Editing a minibinder against the proteolytic domain of spinach Lon protease homolog 2

The target was the proteolytic domain of peroxisomal Lon protease homolog 2 from Spinacia oleracea, and the binder was a helical miniprotein of 71 residues.

Target sequence: VSNPGVSVGLVWTAFGGEVQFVEASVMAGKGELRLTGQLGDVIKESAQIALTWVRARAMELNLVATGEINLMEGRDIHIHFPAGAVPKDGPSAGVTLVTALVSLLSQKRMRADTAMTGEMTLRGLVLPVGGVKDKVLAAHRYGIKRVILPERNLKDLVEVPSAVLSNLEIIYAKRMEVLEQAFEGG

Starting binder: GQAEIARQVRELFDLVGDMIDREELIEEVLQRHEARAEDLLRRADSSSRAQLIYLLKAIRSLIPRAERAAQ

Co-folded model of the target and the binder:
């Protein structure tokens, strides 16, 4: 991905799977999180969970120095889901939101060949999602080479044609530590 | 034939998936599933091969977790 703060997700729509970019920017502010992209309530909650998880683990993630308390001191973060006119909802962008935030705050770029889907909890667990067949097919159609999927979605891969799977690397996620696999430099 | 192999692949995905969903990781059971997946991979054509490779990777990653859970 060409810029820090951008992550690549997979969503399921009425017309099948699609690639979904998530864009995050930081600016001077008072610690607020702003969200745009015609987002429903579930995806807005996912964004709050993602920010909380990142803030709670900021030192472990090397985003703050030892002893610093507030990752958000003096700044606001804005997260946008293009295309802005398309309504979006659901929990499956949780891992994608965390990745965008970590990418922004660490200034490390997400790999351009990688996409992800998964719901995330406050404890950093990655929960299974729907639409896995369609999401994997969309990733393949868009030229994605590596897909991060919830471990509990393993059985859904039986529905994906072997020809499509043979062109992909599947990375199973149980915990959010998997985000290390999404960044350039490995 | 290959249709029977594909049916057994689907069954094995279900068995391993159920273990993951229930968090019932038992080392001996996973080792039996590994052996079964290896046998199927040896006999599979291209239509099931990628699925079996991914299933084997998953089983092999689960075995150390099952060992830790038994302690």
């Amino acid at each position: 991905v060409s810029n820090p703060g951008v992550s690549v997700g997979l969503v399921w729509t009425a017309f099948g799977g699609e690639v979904q970019f998530v864009e995050a920017s930081v600016m001077a502010g008072k610690g607020e999180l702003r969200l745009t992209g015609q987002l429903g309530d579930v995806i807005k909650e996912s964004a709050q969970i993602a920010l909380t998880w990142v803030r709670a683990r900021a030192m472990e993630l090397n985003l703050v120095a030892t002893g610093e308390i507030n990752l958000m001191e003096g700044r606001d973060i804005h997260i946008h889901f293009p295309a802005g006119a398309v309504p979006k909802d659901g929990p499956s962008a949780g891992v994608t939101l965390v990745t965008a935030l970590v990418s922004l705050l660490s200034q490390k770029r997400m790999r351009a060949d990688t996409a992800m889907t998964g719901e995330m909890t406050l404890r950093g667990l990655v929960l299974p999602v729907g639409g896995v067949k369609d999401k994997v097919l969309a990733a393949h159609r868009y030229g994605i080479k590596r897909v991060i999927l919830p471990e509990r979605n393993l059985k859904d891969l039986v529905e994906v044609p072997s020809a499509v799977l043979s062109n992909l690397e599947i990375i199973y996620a149980k915990r959010m530590e998997v985000l290390e696999q999404a960044f350039e430099g490995g | 034939g290959q249709a029977e192999i594909a049916r057994q692949v689907r069954e094995l995905f279900d068995l391993v998936g159920d273990m993951i969903d229930r968090e019932e990781l038992i080392e001996e059971v996973l080792q039996r599933h590994e052996a079964r997946a290896e046998d199927l991979l040896r006999r599979a054509d291209s239509s099931s091969r990628a699925q079996l490779i991914y299933l084997l990777k998953a089983i092999r990653s689960l075995i150390p977790r099952a060992e830790r859970a038994a302690q």

The site ran from Glu151 to Lys174; residues in that range are the target's, and lower numbers are the binder's. It combined nonpolar helical side chains (Leu154, Val158, Leu165), charged groups (Glu151, Arg152, Lys155) and a strand from Glu169 to Tyr172. The binder met it mainly through its first and third helices.

All structures were modelled, and each outcome came from comparing predictions rather than from measurement. Every variant was made from the best design so far, called the parent.

The first edit, R49Y, replaced a third-helix arginine that only grazed Ser162. With it, the binder was predicted to hold the target far less firmly. The model could no longer place the binder reliably, which so marginal a contact did not explain.

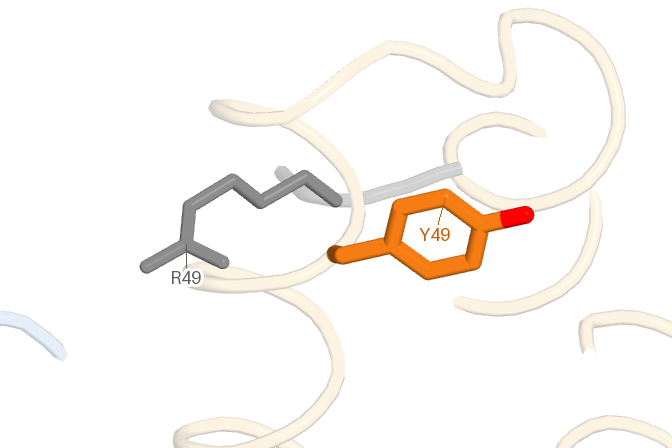
R49Y, with the old binder laid onto the new pose, the old side chain gray and the new orange; target residues, elsewhere blue, are too distant to appear. Dashes in these pictures mark polar contacts in a single prediction; the discussion ignores those that don't recur across predictions.

D21E lengthened a first-helix aspartate that formed a salt bridge with Arg152. As a result, predicted affinity probably decreased. Glu21 reached both Arg152 and Lys155, but Ala50 and Gln51 drew away from Leu165, which may have outweighed the added charge pair.

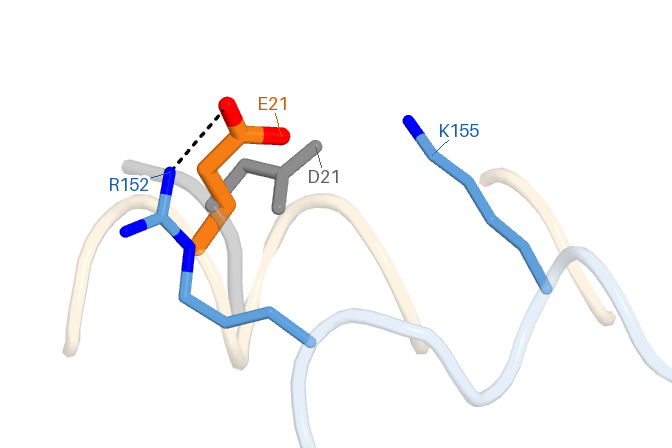
D21E with target Arg152 and Lys155.

S48A removed the hydroxyl of a loop serine that brushed Ser162. Modelled binding remained comparable, and the edit was not kept. Ala48 was equally peripheral, suggesting that the hydroxyl contributed little.

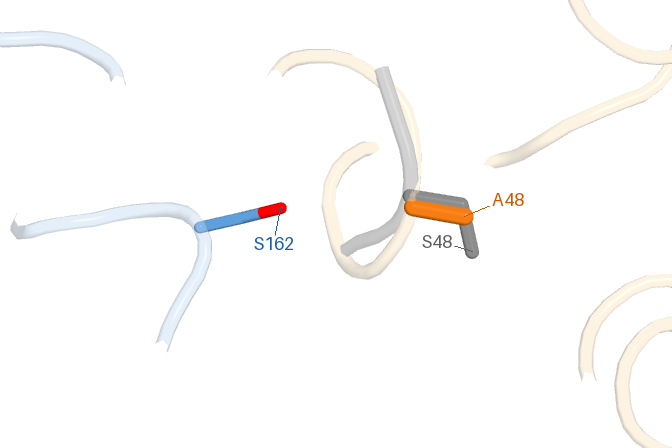
S48A with target Ser162.

A50M enlarged a third-helix alanine that rested against Ser162, Leu165 and Ser166. The binder was predicted to hold the target slightly less firmly. Methionine kept those neighbours, but Gln51 and Tyr54 gave up hydrogen bonds to the target backbone, perhaps because its bulk shifted the helix.

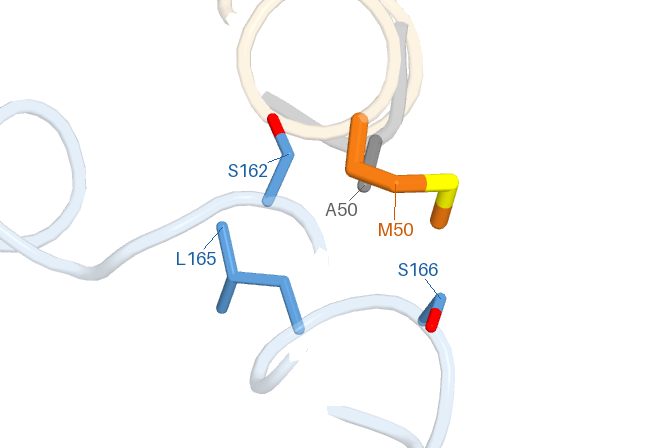
A50M with target Ser162, Leu165 and Ser166.

R10I replaced a first-helix arginine lying against Val158. Computed affinity decreased. Ile10 still met Val158, while Gln51 moved its packing from Leu165 to Val158. The short, branched side chain may have seated the binder less well despite its nonpolar partner.

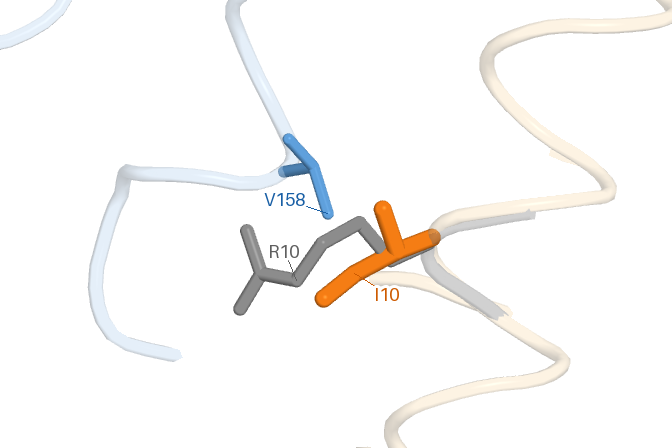
R10I with target Val158.

S48T added a methyl group to the loop serine at the fringe of Ser162. Predicted binding stayed about the same, and the parent was retained. Threonine also made only glancing contact, consistent with a position tolerant of small residues.

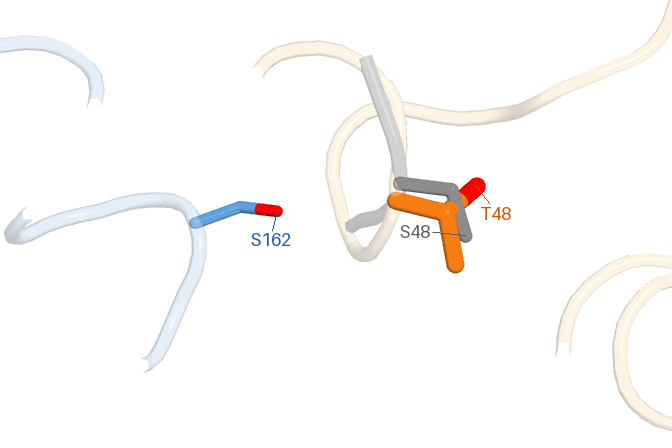
S48T with target Ser162.

I20W put tryptophan where a first-helix isoleucine nestled against Glu151, Arg152 and Leu154. In the model, the binder held the target far less firmly. No dependable bound arrangement emerged, possibly because the indole ring could not fit the space.

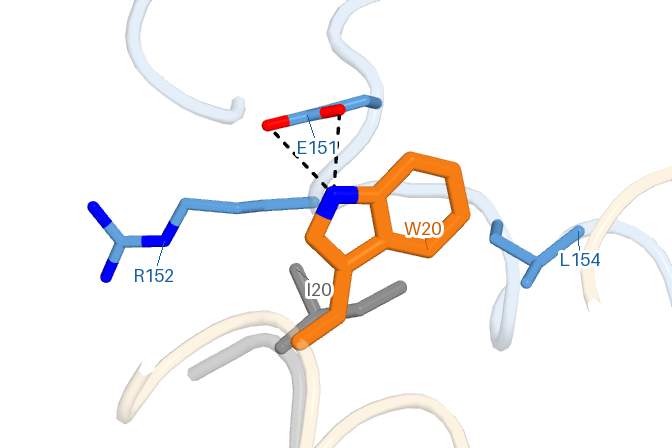
I20W with target Glu151, Arg152 and Leu154.

A50N placed an amide where alanine faced Ser162, Leu165 and Ser166. Predicted affinity fell. Asn50 formed a hydrogen bond to the Ser162 backbone but lost touch with Leu165, apparently a poor exchange for a snug methyl group.

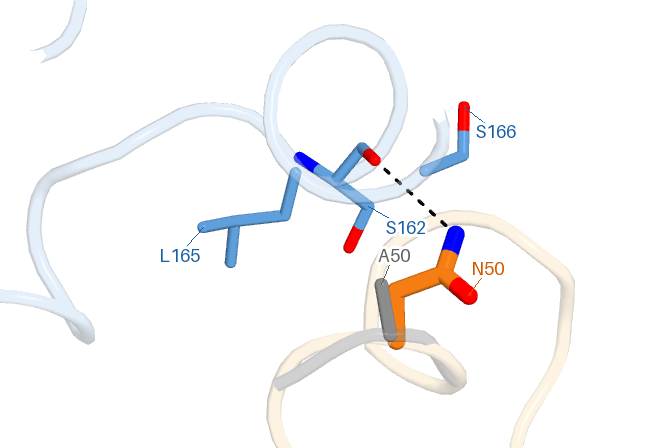
A50N with target Ser162, Leu165 and Ser166.

K57M removed the charge of a third-helix lysine that lightly touched Ile170. Modelled binding deteriorated. Met57 found no lasting partner, and Gln51 lost its hydrogen bond to the Val158 backbone, although the link between these changes was unclear.

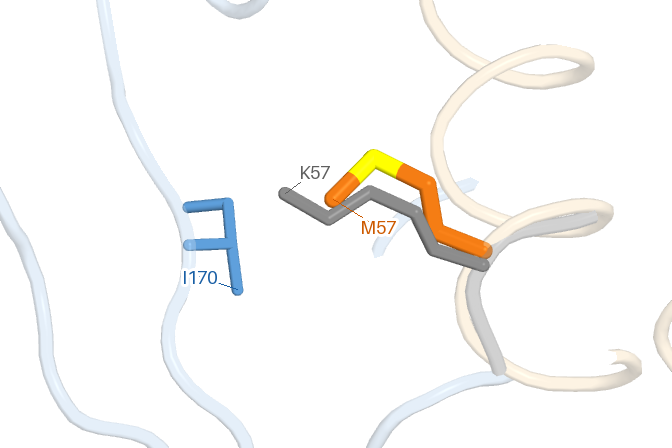
K57M with target Ile170.

K57I exchanged the same lysine, at the edge of Ile170, for a branched side chain. The binder was expected to hold the target about as firmly, and the parent stayed. Ile57 skimmed Tyr172, and Tyr54 shifted its hydrogen bonding toward the strand. Loss of charge alone therefore seemed not to explain the methionine result.

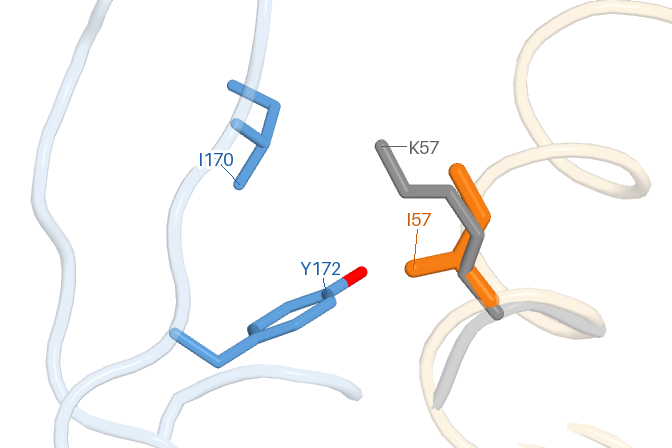
K57I with target Ile170 and Tyr172.

A50T introduced branching at the alanine beside Ser162, Leu165 and Ser166. Computed affinity decreased. Thr50 kept these contacts, but Gln51 slipped off Leu165, again suggesting little room for anything larger than alanine.

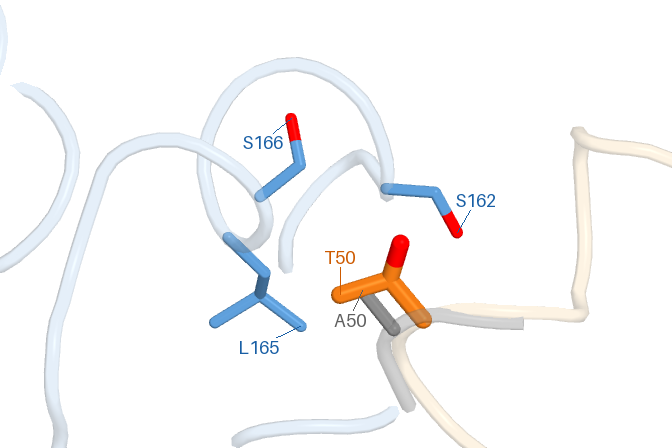
A50T with target Ser162, Leu165 and Ser166.

A50G removed the methyl group that touched Ser162, Leu165 and Ser166. Predicted binding remained comparable, and the parent was unchanged. Glycine scarcely reached these residues, while the Gln51 backbone gained a hydrogen bond to Ser162 that may have offset the lost packing.

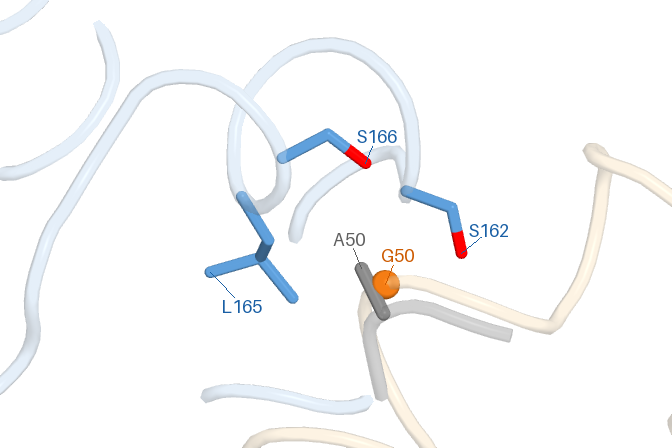
A50G with target Ser162, Leu165 and Ser166.

Y54Q replaced a third-helix tyrosine that lay against Leu165, Glu169 and Ile170 and hydrogen-bonded to the backbone of Leu165 and Leu168. With this edit, the binder was predicted to hold the target far more firmly, and the variant became the parent. Gln54 still touched Leu165 and Ile170, its backbone bonded to Tyr172, and Ala58 also reached Tyr172. A slimmer side chain that remained polar plausibly let the helix settle against the strand.

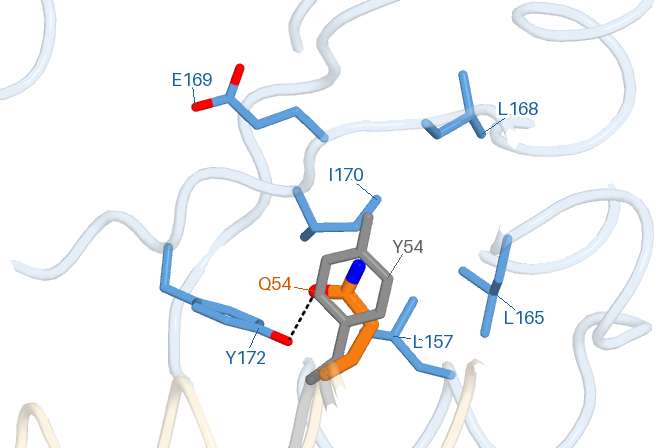
Y54Q with target Leu165, Leu168, Ile170, Tyr172 and their neighbours.

D21E was then made in this parent, where Asp21 paired with both Arg152 and Lys155. Predicted affinity held, and aspartate was retained. Glu21 paired only with Arg152, while Lys57 gained bonds to Glu169 and the Ile170 backbone, so the changes may have cancelled.

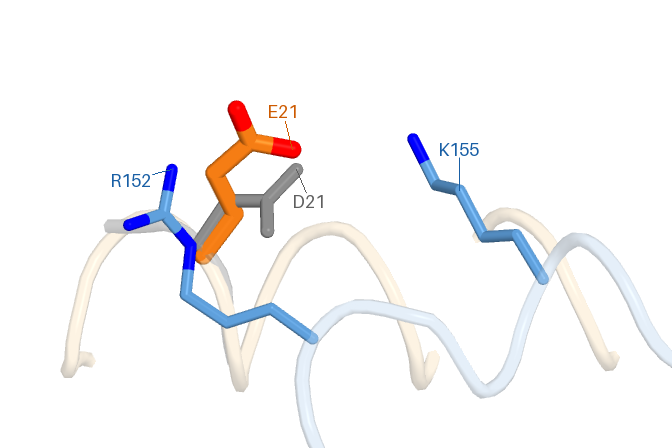
D21E with target Arg152 and Lys155.

R65W replaced a third-helix arginine that formed a salt bridge with Glu151 but lay near the like charge of Lys174. Modelled binding deteriorated sharply. Trp65 made no stable contact, suggesting that the salt bridge was worth more than any relief from repulsion.

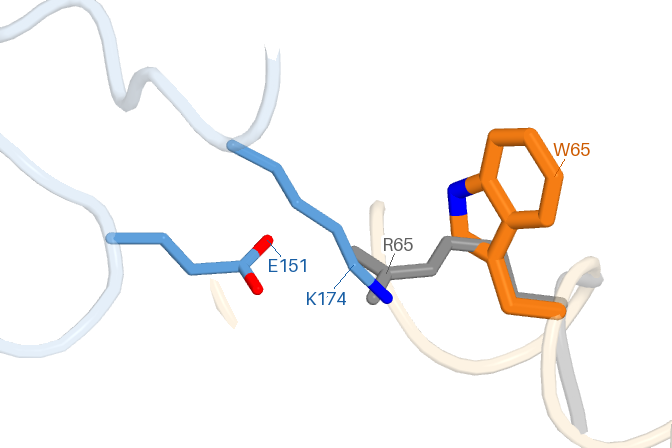
R65W with target Glu151 and Lys174.

A58L enlarged a third-helix alanine touching Leu154 and Tyr172. The binder was predicted to hold the target more firmly, and the edit was carried forward. Leu58 kept both partners, Leu55 met Leu154 as Ile20 left it, and Gln54 and Lys57 gained polar bonds to the strand. Leucine probably filled the space between Leu154 and Tyr172 more fully.

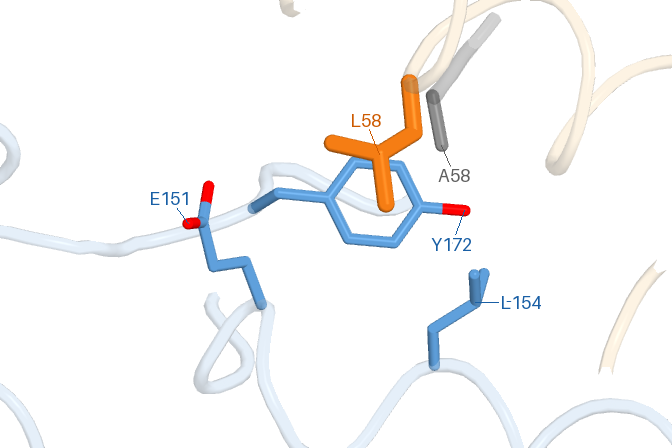
A58L with target Glu151, Leu154 and Tyr172.

Q54M replaced the glutamine, which now touched Leu165 and Ile170, hydrogen-bonded to the backbone of Leu168 and Ile170, and bonded through its own backbone to Tyr172. Computed affinity decreased greatly. Met54 lay against Leu157, Leu165 and Ile170 but made none of those bonds, and Lys57 lost its bond to Ile170. Nonpolar packing apparently could not substitute for pairing with the target backbone.

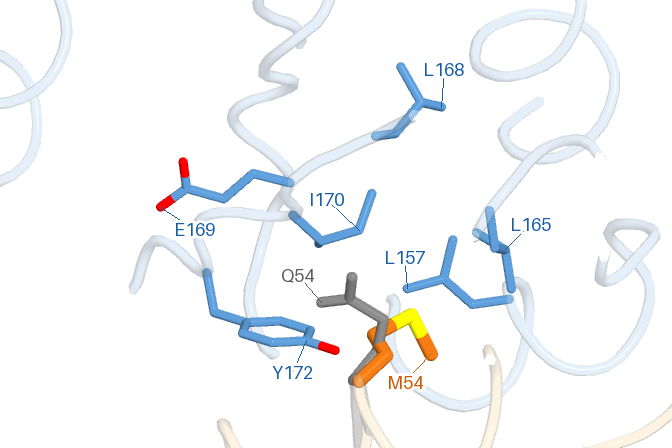
Q54M with target Leu157, Leu165, Leu168, Ile170 and their neighbours.

A50G was repeated in the parent carrying Gln54 and Leu58, where alanine still rested on Ser162, Leu165 and Ser166. Predicted binding improved slightly, and the edit was kept. The backbones of Ser46, Arg49 and Gly50 bonded to Ser162 in place of Ser47, and Gln54 gained a bond to the Leu165 backbone. Glycine may have allowed a closer approach that paid off only in this parent.

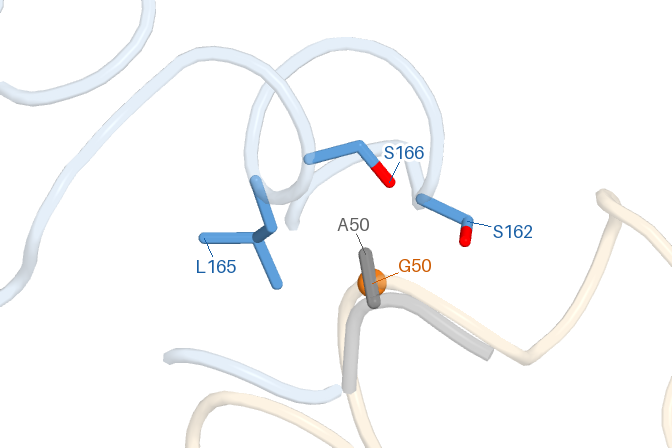
A50G with target Ser162, Leu165 and Ser166.

The best design overall thus combined A50G, Y54Q and A58L. It was predicted to bind far better than the starting binder, with a confidently modelled interface.

Final binder: GQAEIARQVRELFDLVGDMIDREELIEEVLQRHEARAEDLLRRADSSSRGQLIQLLKLIRSLIPRAERAAQ

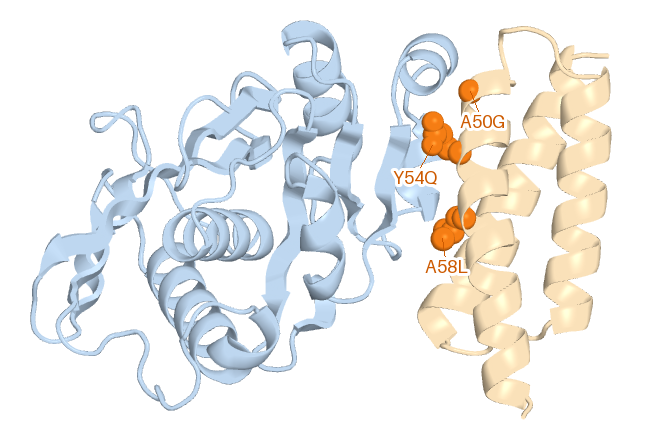
The final complex, with the target pale blue, the binder pale orange and the changed side chains as orange spheres.

Against this target, the predictions favored a third helix fitted closely to the site. Position 54 did best with glutamine, slim and able to hydrogen-bond to the target backbone, and position 58 with leucine against Leu154 and Tyr172. Position 50 preferred glycine or alanine beside Ser162, while Gln51 and Lys57 supplied further polar bonds. In the first helix, Phe13 and Val16 covered Leu154, although neither was varied, and Arg10 and Ile20 were best left in place. Salt bridges from Asp21 to Arg152 and Lys155, and from Arg65 to Glu151, flanked this packing. The predictions disfavored the aromatic residues tried at 20, 49, 54 and 65, methionine at 54 or 57, isoleucine at 10, and side chains larger than alanine at 50.